# Designing a minibinder for a methyltransferase THUMP domain

The target is the THUMP domain of ribosomal RNA large subunit methyltransferase K/L from Psychromonas ingrahamii.

Target sequence: QGYKVCLWSRFASRVLLKLSEFKVLDSMDLYLGCSNIPWETHFDVDKTFSIDFSGTNDEIRNTQFGALKIKDAIVDRFRKHFDERPNVQKRDADIRFNGRLWKDKATIYLDL

Starting binder: QSAEEYERLGRSQYDQLFAILNDEAEEADSEEALRKIARMKSLLQQFNTEFVAGNYEEAKRYLRELADGFRDYSDDLGNTVAFIEAFIAQ

Predicted complex (target, then binder):
């Protein structure tokens, strides 16, 4: 699966590719929804990654907790499939992901 | 609003902060970092003990110390400090 992103905008400085969206009420919902994303098709285990997370709801009230749940889903999927995990790098990571939560919906993006 | 909702928010404070501290401990790369995290975990446990006992002003004092601990530990945890401060303000 190639990335089908339009790069024709002369003024766009950032492109986000939607990977998934799903219903989220609590942290288990966020973890399980993210666990279904095929992270390993987007980057190799030897690359570093980071996650920016924005938004809260009644159950996920700390954005850093939201980011942690996405990290756990990524790491657990790599461990399950490859018996190793990619490393987090908060600054200048090889690949960046964004999570956004509004009420009961999370949307996960790859930051190109 | 209700005492039940306040207690739920307090348990959420404990659970989310505990998860964050465990993650920081897993990622820590120095004995100093681990020592700071251990102290913050102790403050969080003291918060929980006081909160469960209904000693809410004492519980908030521990959270205030914990917020200071997060500030000292990393500039990247500002949203966690804000999370703590929002609970204290209630």
């Amino acid at each position: 699966q190639g990335y089908k992103v339009c790069l024709w905008s002369r003024f766009a400085s950032r492109v986000l590719l939607k990977l998934s969206e799903f219903k989220v009420l609590d942290s288990m919902d966020l973890y399980l929804g993210c666990s279904n994303i095929p992270w390993e098709t987007h980057f190799d285990v030897d690359k570093t990654f980071s996650i920016d997370f924005s938004g809260t709801n009644d159950e996920i009230r700390n954005t850093q907790f939201g980011a942690l749940k996405i990290k756990d889903a990524i790491v657990d999927r790599f461990r399950k499939h490859f018996d190793e995990r990619p490393n987090v790098q908060k600054r200048d990571a090889d690949i960046r992901f964004n999570g956004r939560l509004w009420k009961d919906k999370a949307t996960i993006y790859l930051d190109l | 609003q209700s005492a039940e909702e306040y207690e739920r928010l307090g348990r959420s404070q404990y659970d989310q902060l505990f998860a964050i501290l465990n993650d920081e401990a897993e990622e820590a790369d120095s004995e100093e970092a681990l020592r700071k995290i251990a102290r913050m975990k102790s403050l969080l446990q003291q918060f929980n003990t006081e909160f469960v006992a209904g000693n809410y002003e004492e519980a908030k004092r521990y959270l205030r110390e914990l917020a200071d601990g997060f500030r000292d530990y990393s500039d990247d945890l500002g949203n966690t400090v804000a999370f703590i401060e929002a609970f204290i303000a209630q």

All structures and binding outcomes here are computational predictions, not experimental measurements.

## 1. What does I20D+N79Y do to the starting design?

It ranks far worse, so the starting design remains the parent, the best design so far. Binder Ile20 lies at the edge of contact with target Phe65 and Leu68, while binder Asn79 hydrogen-bonds to target Thr63. The variant has no reliable docking position. A charge beside hydrophobic residues could be responsible, as could a bulky ring replacing a small amide.

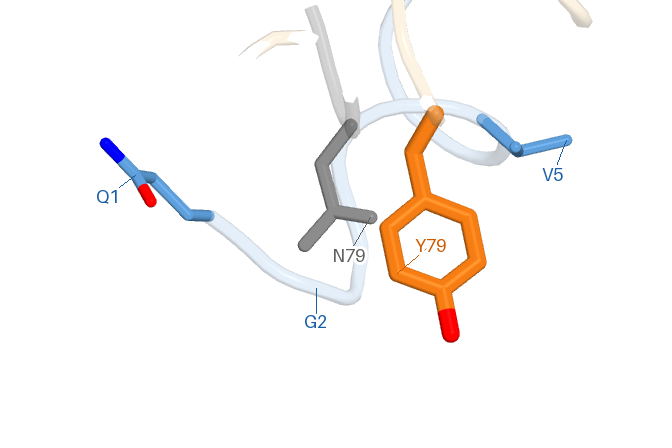
N79Y with the parent overlaid on the new pose, showing the old side chain in gray, the new one in orange, and target Gln1, Gly2 and Val5 in blue. Throughout, dashed lines are the polar contacts of just the one model drawn; some don't hold up in repeat predictions, and the text doesn't count them.

## 2. How does N79D fare alone?

It ranks about the same and is not kept. Aspartate resembles asparagine in shape and preserves the hydrogen bond to target Thr63. Packing against target Gln64 is lost, as are some contacts along the binder's first helix, with little apparent cost.

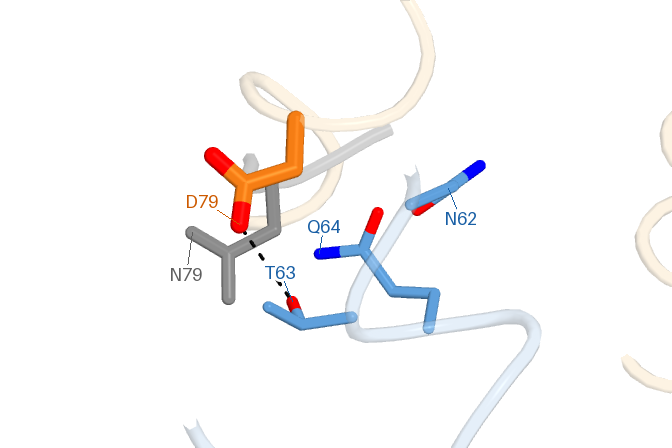
N79D beside target Asn62, Thr63 and Gln64.

## 3. Is Q16H+D76H+N79T+T80H expected to help?

No, it is expected to hurt greatly. In the parent, Gln16 hydrogen-bonds to the target backbone at Glu59 and Asn62, and Asp76 forms a salt bridge with target Arg91. Binder Asn79 and Thr80 hydrogen-bond along the target stretch from Asn62 to Gln64. The variant cannot be placed with confidence, plausibly because so much of this polar network changes at once.

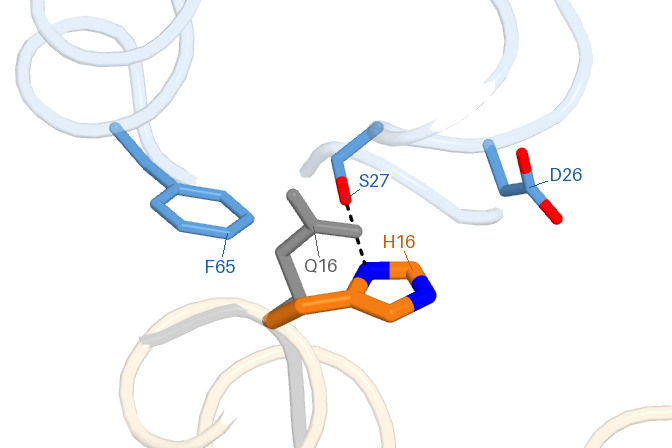
Q16H with the parent overlaid on the new pose, alongside target Asp26, Ser27 and Phe65.

## 4. What comes of I20F+N79Q?

The variant is a much poorer predicted binder. Binder position 20 stays hydrophobic and position 79 stays an amide, but both side chains grow. Space near target Gln64 may be limited, although the pose is too uncertain to implicate either mutation.

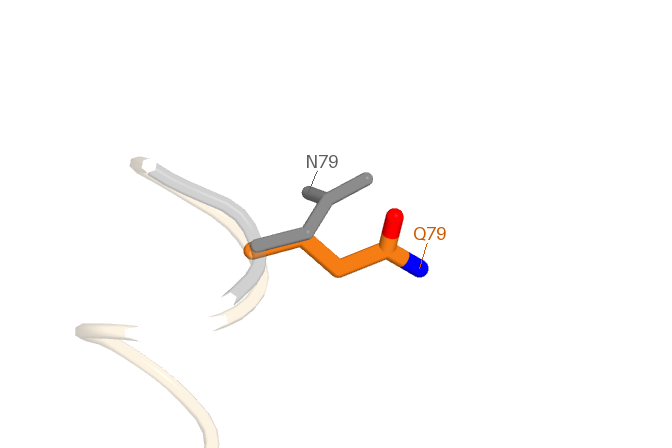
N79Q with the parent overlaid on the new pose.

## 5. How does Q16R compare with the parent?

It ranks far worse. Binder Gln16, in helix 1, rests against target Phe65 while bonding to the backbone of the neighboring target loop. Replacing it alone leaves no dependable pose, which suggests that the longer, positively charged arginine cannot reproduce this fit.

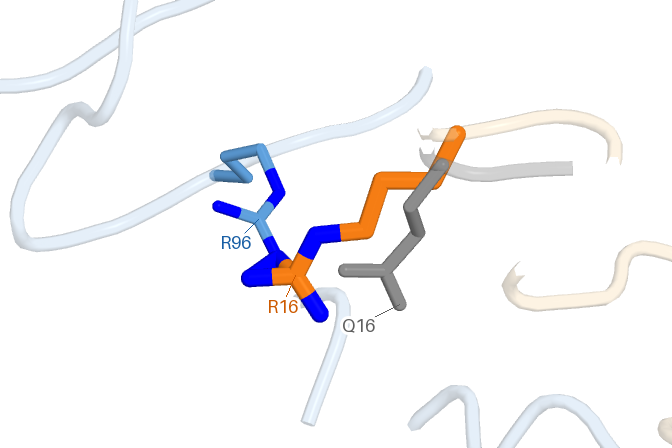
Q16R with the parent overlaid on the new pose, alongside target Arg96.

## 6. What is the effect of S12Q?

This variant ranks better and becomes the parent. Binder Ser12 only grazes target Glu59, whereas glutamine hydrogen-bonds to the backbone of target Asp58 and both bonds to and lies against target Arg61. Its extra length seems to bring a polar group from helix 1 within reach of the loop. Binder Ile20 also settles against target Gln64.

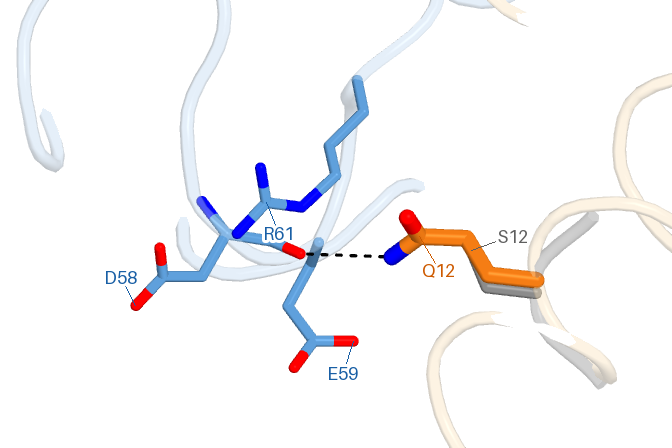
S12Q with target Asp58, Glu59 and Arg61.

## 7. Where does L9W+I20T+D23M+D76T rank?

It ranks far worse than the new parent. The mutations remove the charges that pair binder Asp23 with target Lys71 and binder Asp76 with target Arg91. They also enlarge Leu9, beside target Arg61, and make position 20 more polar, beside target Phe65. Any of these could matter, and the modelled pose is too unreliable to separate them.

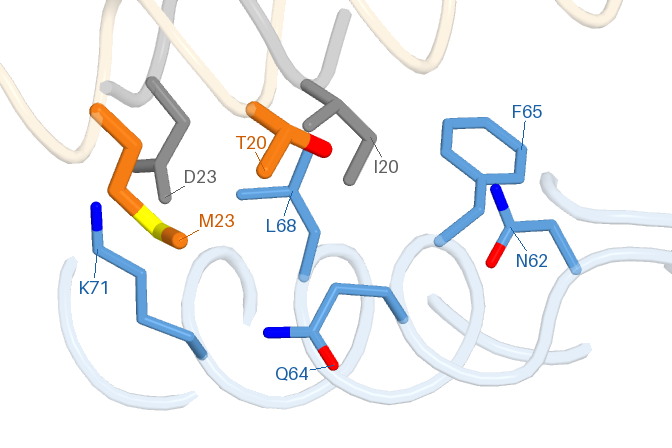
D23M and I20T with target Asn62, Gln64, Phe65, Leu68 and Lys71.

## 8. Does A19Y change predicted binding?

Hardly at all, and the parent stays. Binder Ala19 touches target Phe65, while tyrosine also reaches target Leu68 and Lys69 and hydrogen-bonds to Asp72. Meanwhile, binder Ile20 and Asn79 lose their packing against target Gln64, so the gains may be offset.

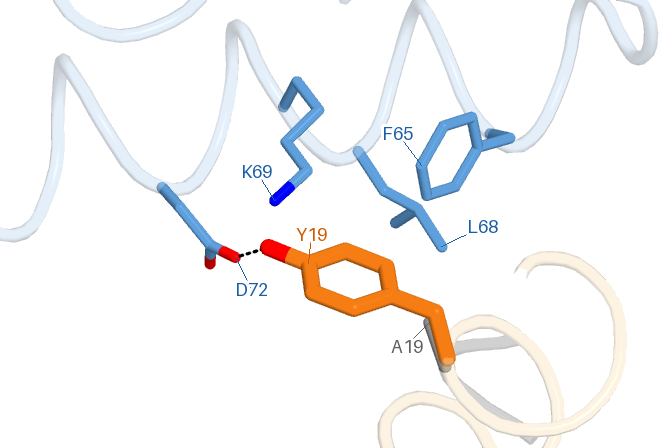
A19Y among target Phe65, Leu68, Lys69 and Asp72.

## 9. What happens with L9E+D76W?

The pair is expected to hurt. Binder Glu9 gains a salt bridge with target Arg61, but binder Gln12 loses its hydrogen bond to that arginine. In the binder loop, Trp76 lies against target Gln64 and Lys90, giving up the salt bridge to Arg91 and the backbone hydrogen bond to Gln64. The new contacts apparently do not repay the lost polar ones.

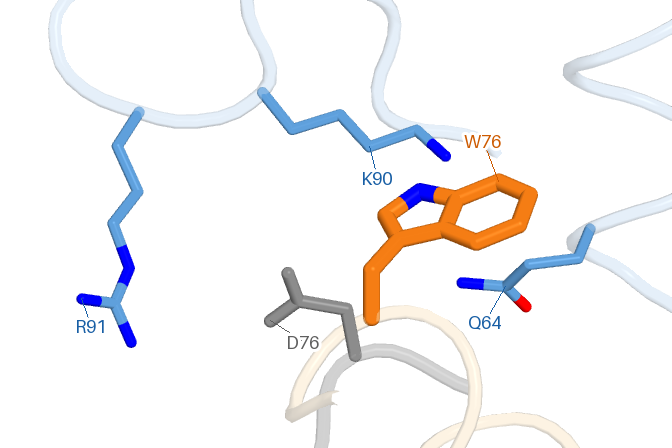
D76W with target Gln64, Lys90 and Arg91.

## 10. How does E27D+K41R+L77S+N79D perform?

It is a poorer predicted binder. Binder Asp27 gains a salt bridge to target Lys71 and Asp79 keeps the bond to target Thr63, while Arg41 and Ser77 make no lasting contact. The backbones of binder Asp76 and Thr80 both lose their hydrogen bonds to target Gln64. A shift in the loop around position 77 is one possible cause.

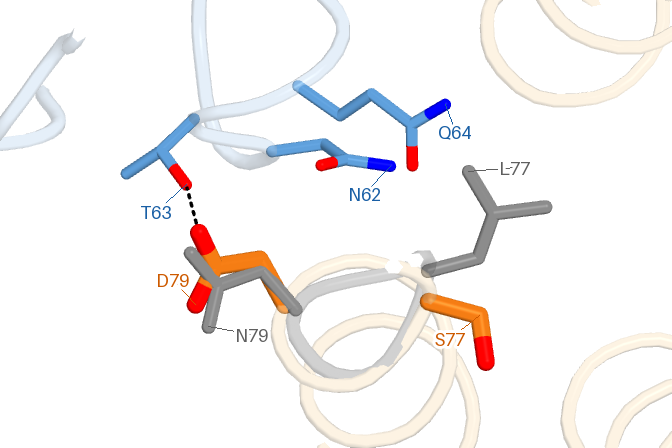
N79D and L77S with target Asn62, Thr63 and Gln64.

## 11. Is A19L expected to help or hurt?

It is expected to hurt. Leucine touches target Phe65 just as alanine does, but binder Arg8, Leu9 and Gln12 lose contacts with target Glu59 and Arg61. Size alone is an unlikely explanation, since tyrosine is tolerated here. Leucine's branched shape may instead alter how helix 1 sits.

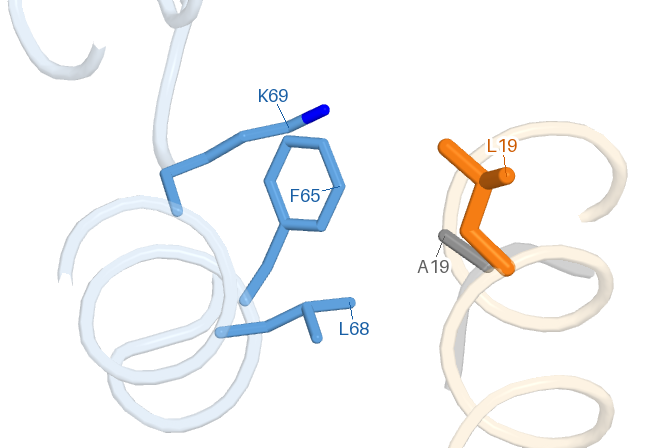
A19L beside target Phe65, Leu68 and Lys69.

## 12. What does A19V+N48Q+L77I+N79D do?

The combination ranks worse. Binder Val19 adds contact with target Leu68, and Asp79 engages target Thr63 more fully. Binder Gln48 stays off the interface, and Ile77 remains at its margin. As in variant 10, the binder backbone at 76 and 80 loses its hydrogen bonds to target Gln64, which may outweigh the gains.

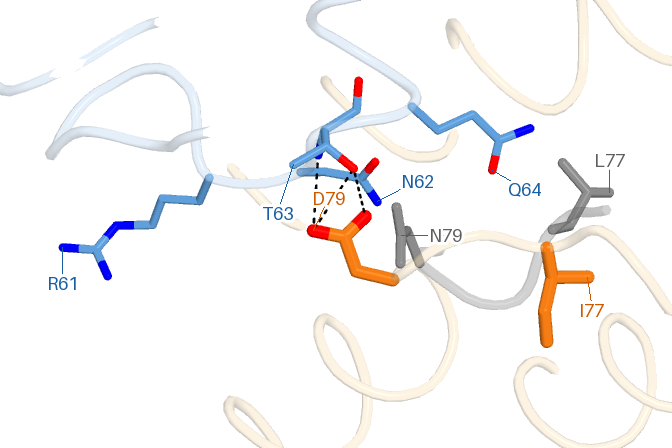
N79D and L77I with target Arg61, Asn62, Thr63 and Gln64.

## 13. What about A19V+E27D+L77Y+N79D?

A poorer predicted binder results. Binder Tyr77 now rests against target Gln64, Val19 and Asp79 preserve their predecessors' contacts, and Asp27 finds no stable partner. Binder Arg8 loses its salt bridge to target Glu59, but the contacts do not clearly explain the decline.

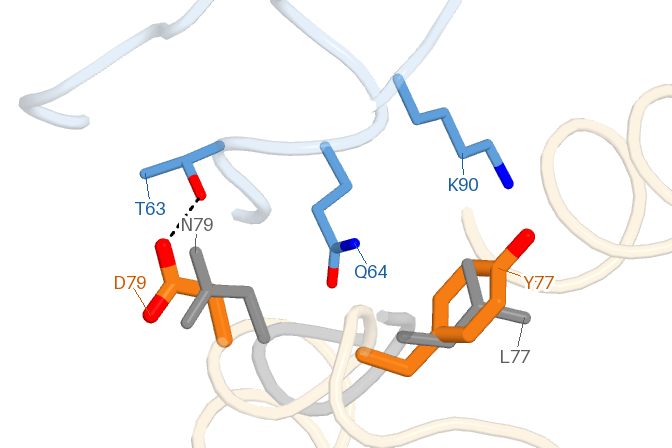
N79D and L77Y with target Thr63, Gln64 and Lys90.

## 14. How does L77M+F83W fare?

It is a better predicted binder, and both mutations are carried forward. In helix 4, Trp83 covers target Arg61 and Asn62 as phenylalanine did, and its larger ring may offer their flat side-chain groups more surface. Binder Met77, like leucine, only brushes target Gln64. Elsewhere, binder Ile20 gains packing against target Asn62 and Leu68, while binder Arg8, Leu9 and Asn79 lose contacts. This variant alone cannot divide the credit.

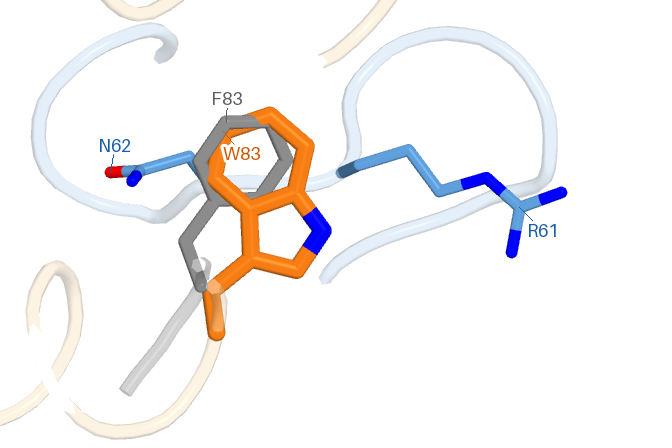
F83W beside target Arg61 and Asn62.

## 15. Where does Q12L+D15E+E27D+W83F rank?

It ranks about level with the parent and is not adopted. Binder Leu12 cannot hydrogen-bond to target Asp58, and the shorter Asp27 keeps target Lys71 but loses Arg85 and Val88. Binder Glu15 has no steady partner, and Phe83 touches the same residues as tryptophan. Renewed contacts from binder Arg8 and Leu9 to the target loop may compensate for the losses.

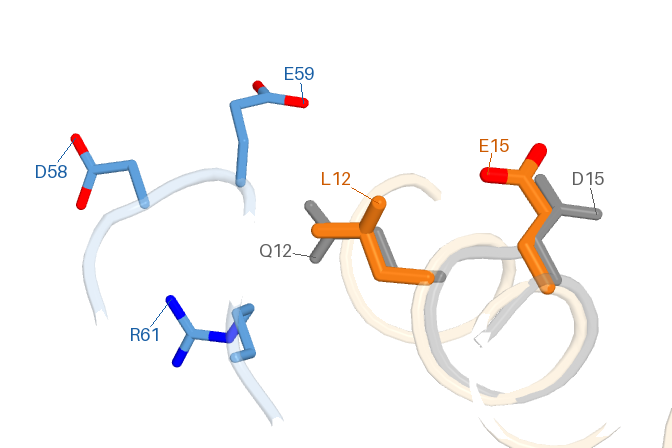
Q12L and D15E with target Asp58, Glu59 and Arg61.

## 16. What is the effect of D15E+D23S+D75E+N79D?

The set is expected to help, and this variant becomes the parent. Binder Asp23 pairs with target Lys71 but also sits near the negative target Asp72. Serine hydrogen-bonds to that lysine and still touches target Leu68, without the like charge. Relief of repulsion is a plausible reason, though D23S is never tested alone. Binder Glu15 and Glu75 make no lasting contact, and Asp79 retains the bond to target Thr63.

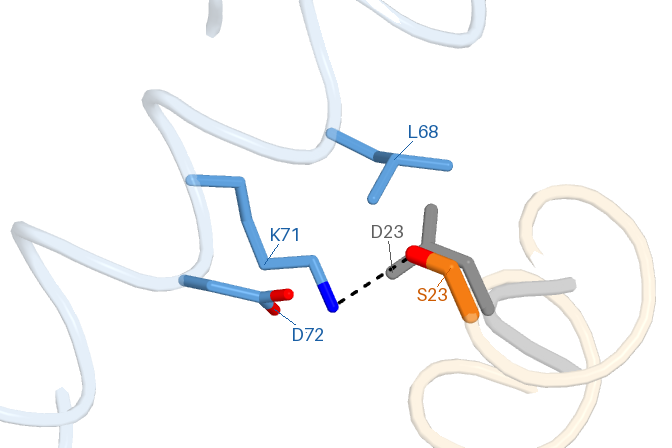
D23S with target Leu68, Lys71 and Asp72.

## 17. What does W83F do on its own?

It ranks worse, so Trp83 stays. Phenylalanine still meets target Arg61 and Asn62, but with a smaller ring, and binder Met77 loses its packing against target Gln64. This single reversal supports a contribution from tryptophan, one that the accompanying mutations in variant 15 may have masked.

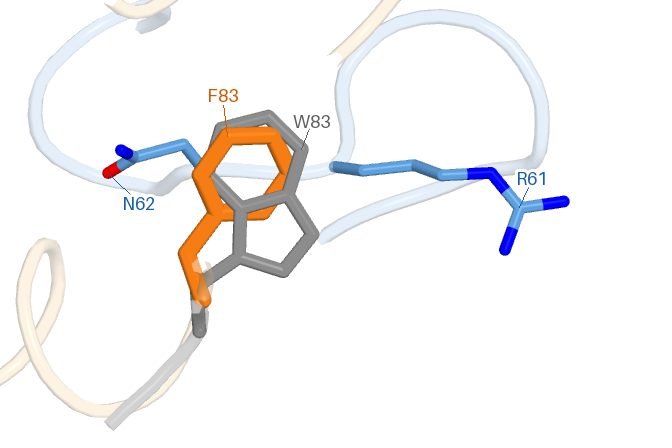
W83F beside target Arg61 and Asn62.

## 18. How does Q16E compare with the parent?

It is a poorer predicted binder and is not kept. Glutamate still touches target Phe65 but loses the hydrogen bonds to the target backbone at Glu59 and Arg61. It has glutamine's shape without the amide NH2, so it cannot donate a bond to a backbone carbonyl, which probably explains part of the loss. Binder Gln12 also loses its bond to target Asp58, bonding to the Glu59 backbone instead.

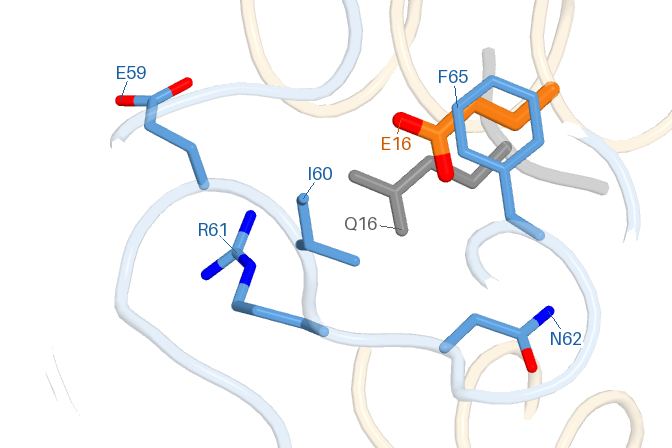
Q16E with target Glu59, Ile60, Arg61, Asn62 and Phe65.

## Which design ranks best overall?

Variant 16 does, and it ranks far better than the start. It carries S12Q+D15E+D23S+D75E+L77M+N79D+F83W, and its interface is predicted with confidence.

Final binder: QSAEEYERLGRQQYEQLFAILNSEAEEADSEEALRKIARMKSLLQQFNTEFVAGNYEEAKRYLRELADGFRDYSEDMGDTVAWIEAFIAQ

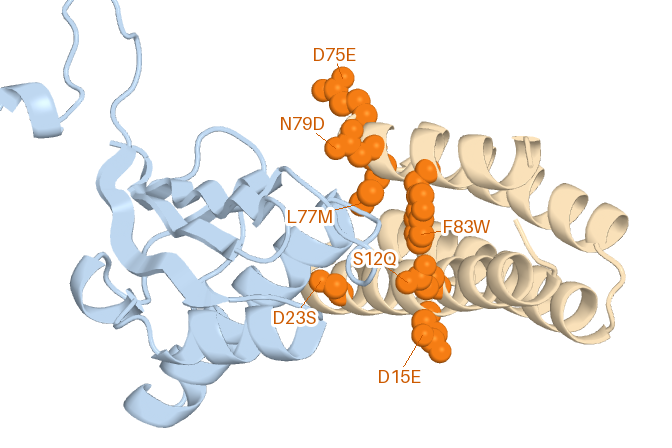
The final complex, with the target in pale blue, the binder in pale orange and the side chains that differ from the start as orange spheres.

## What does this target want from a binder?

Along the target loop from Asp58 to Asn62, the predictions favor neutral amides long enough to reach the backbone. Binder Gln16 is preferred over both arginine and glutamate, and Gln12 over serine. A broad aromatic ring at binder position 83, preferably tryptophan, covers target Arg61 and Asn62.

Against target Phe65 and Leu68, the favored binder residues are Ile20 and Ala19, with tyrosine tolerated at 19 and leucine disfavored. Every variant replacing Ile20 ranks far worse, though each carries other mutations too. Where target Lys71 adjoins Asp72, the best design uses a small, neutral Ser23. Its acidic Glu24, Glu27 and Asp76 pair with target Lys90, Arg85 and Arg91, respectively.

At target Thr63 and Gln64, the predictions favor a short hydrogen-bonding residue at binder position 79, either asparagine or aspartate, and intact backbone bonds from binder Asp76 and Thr80. They argue against trading these polar anchors for bulk, since added packing does not reliably improve predicted binding when existing contacts are lost.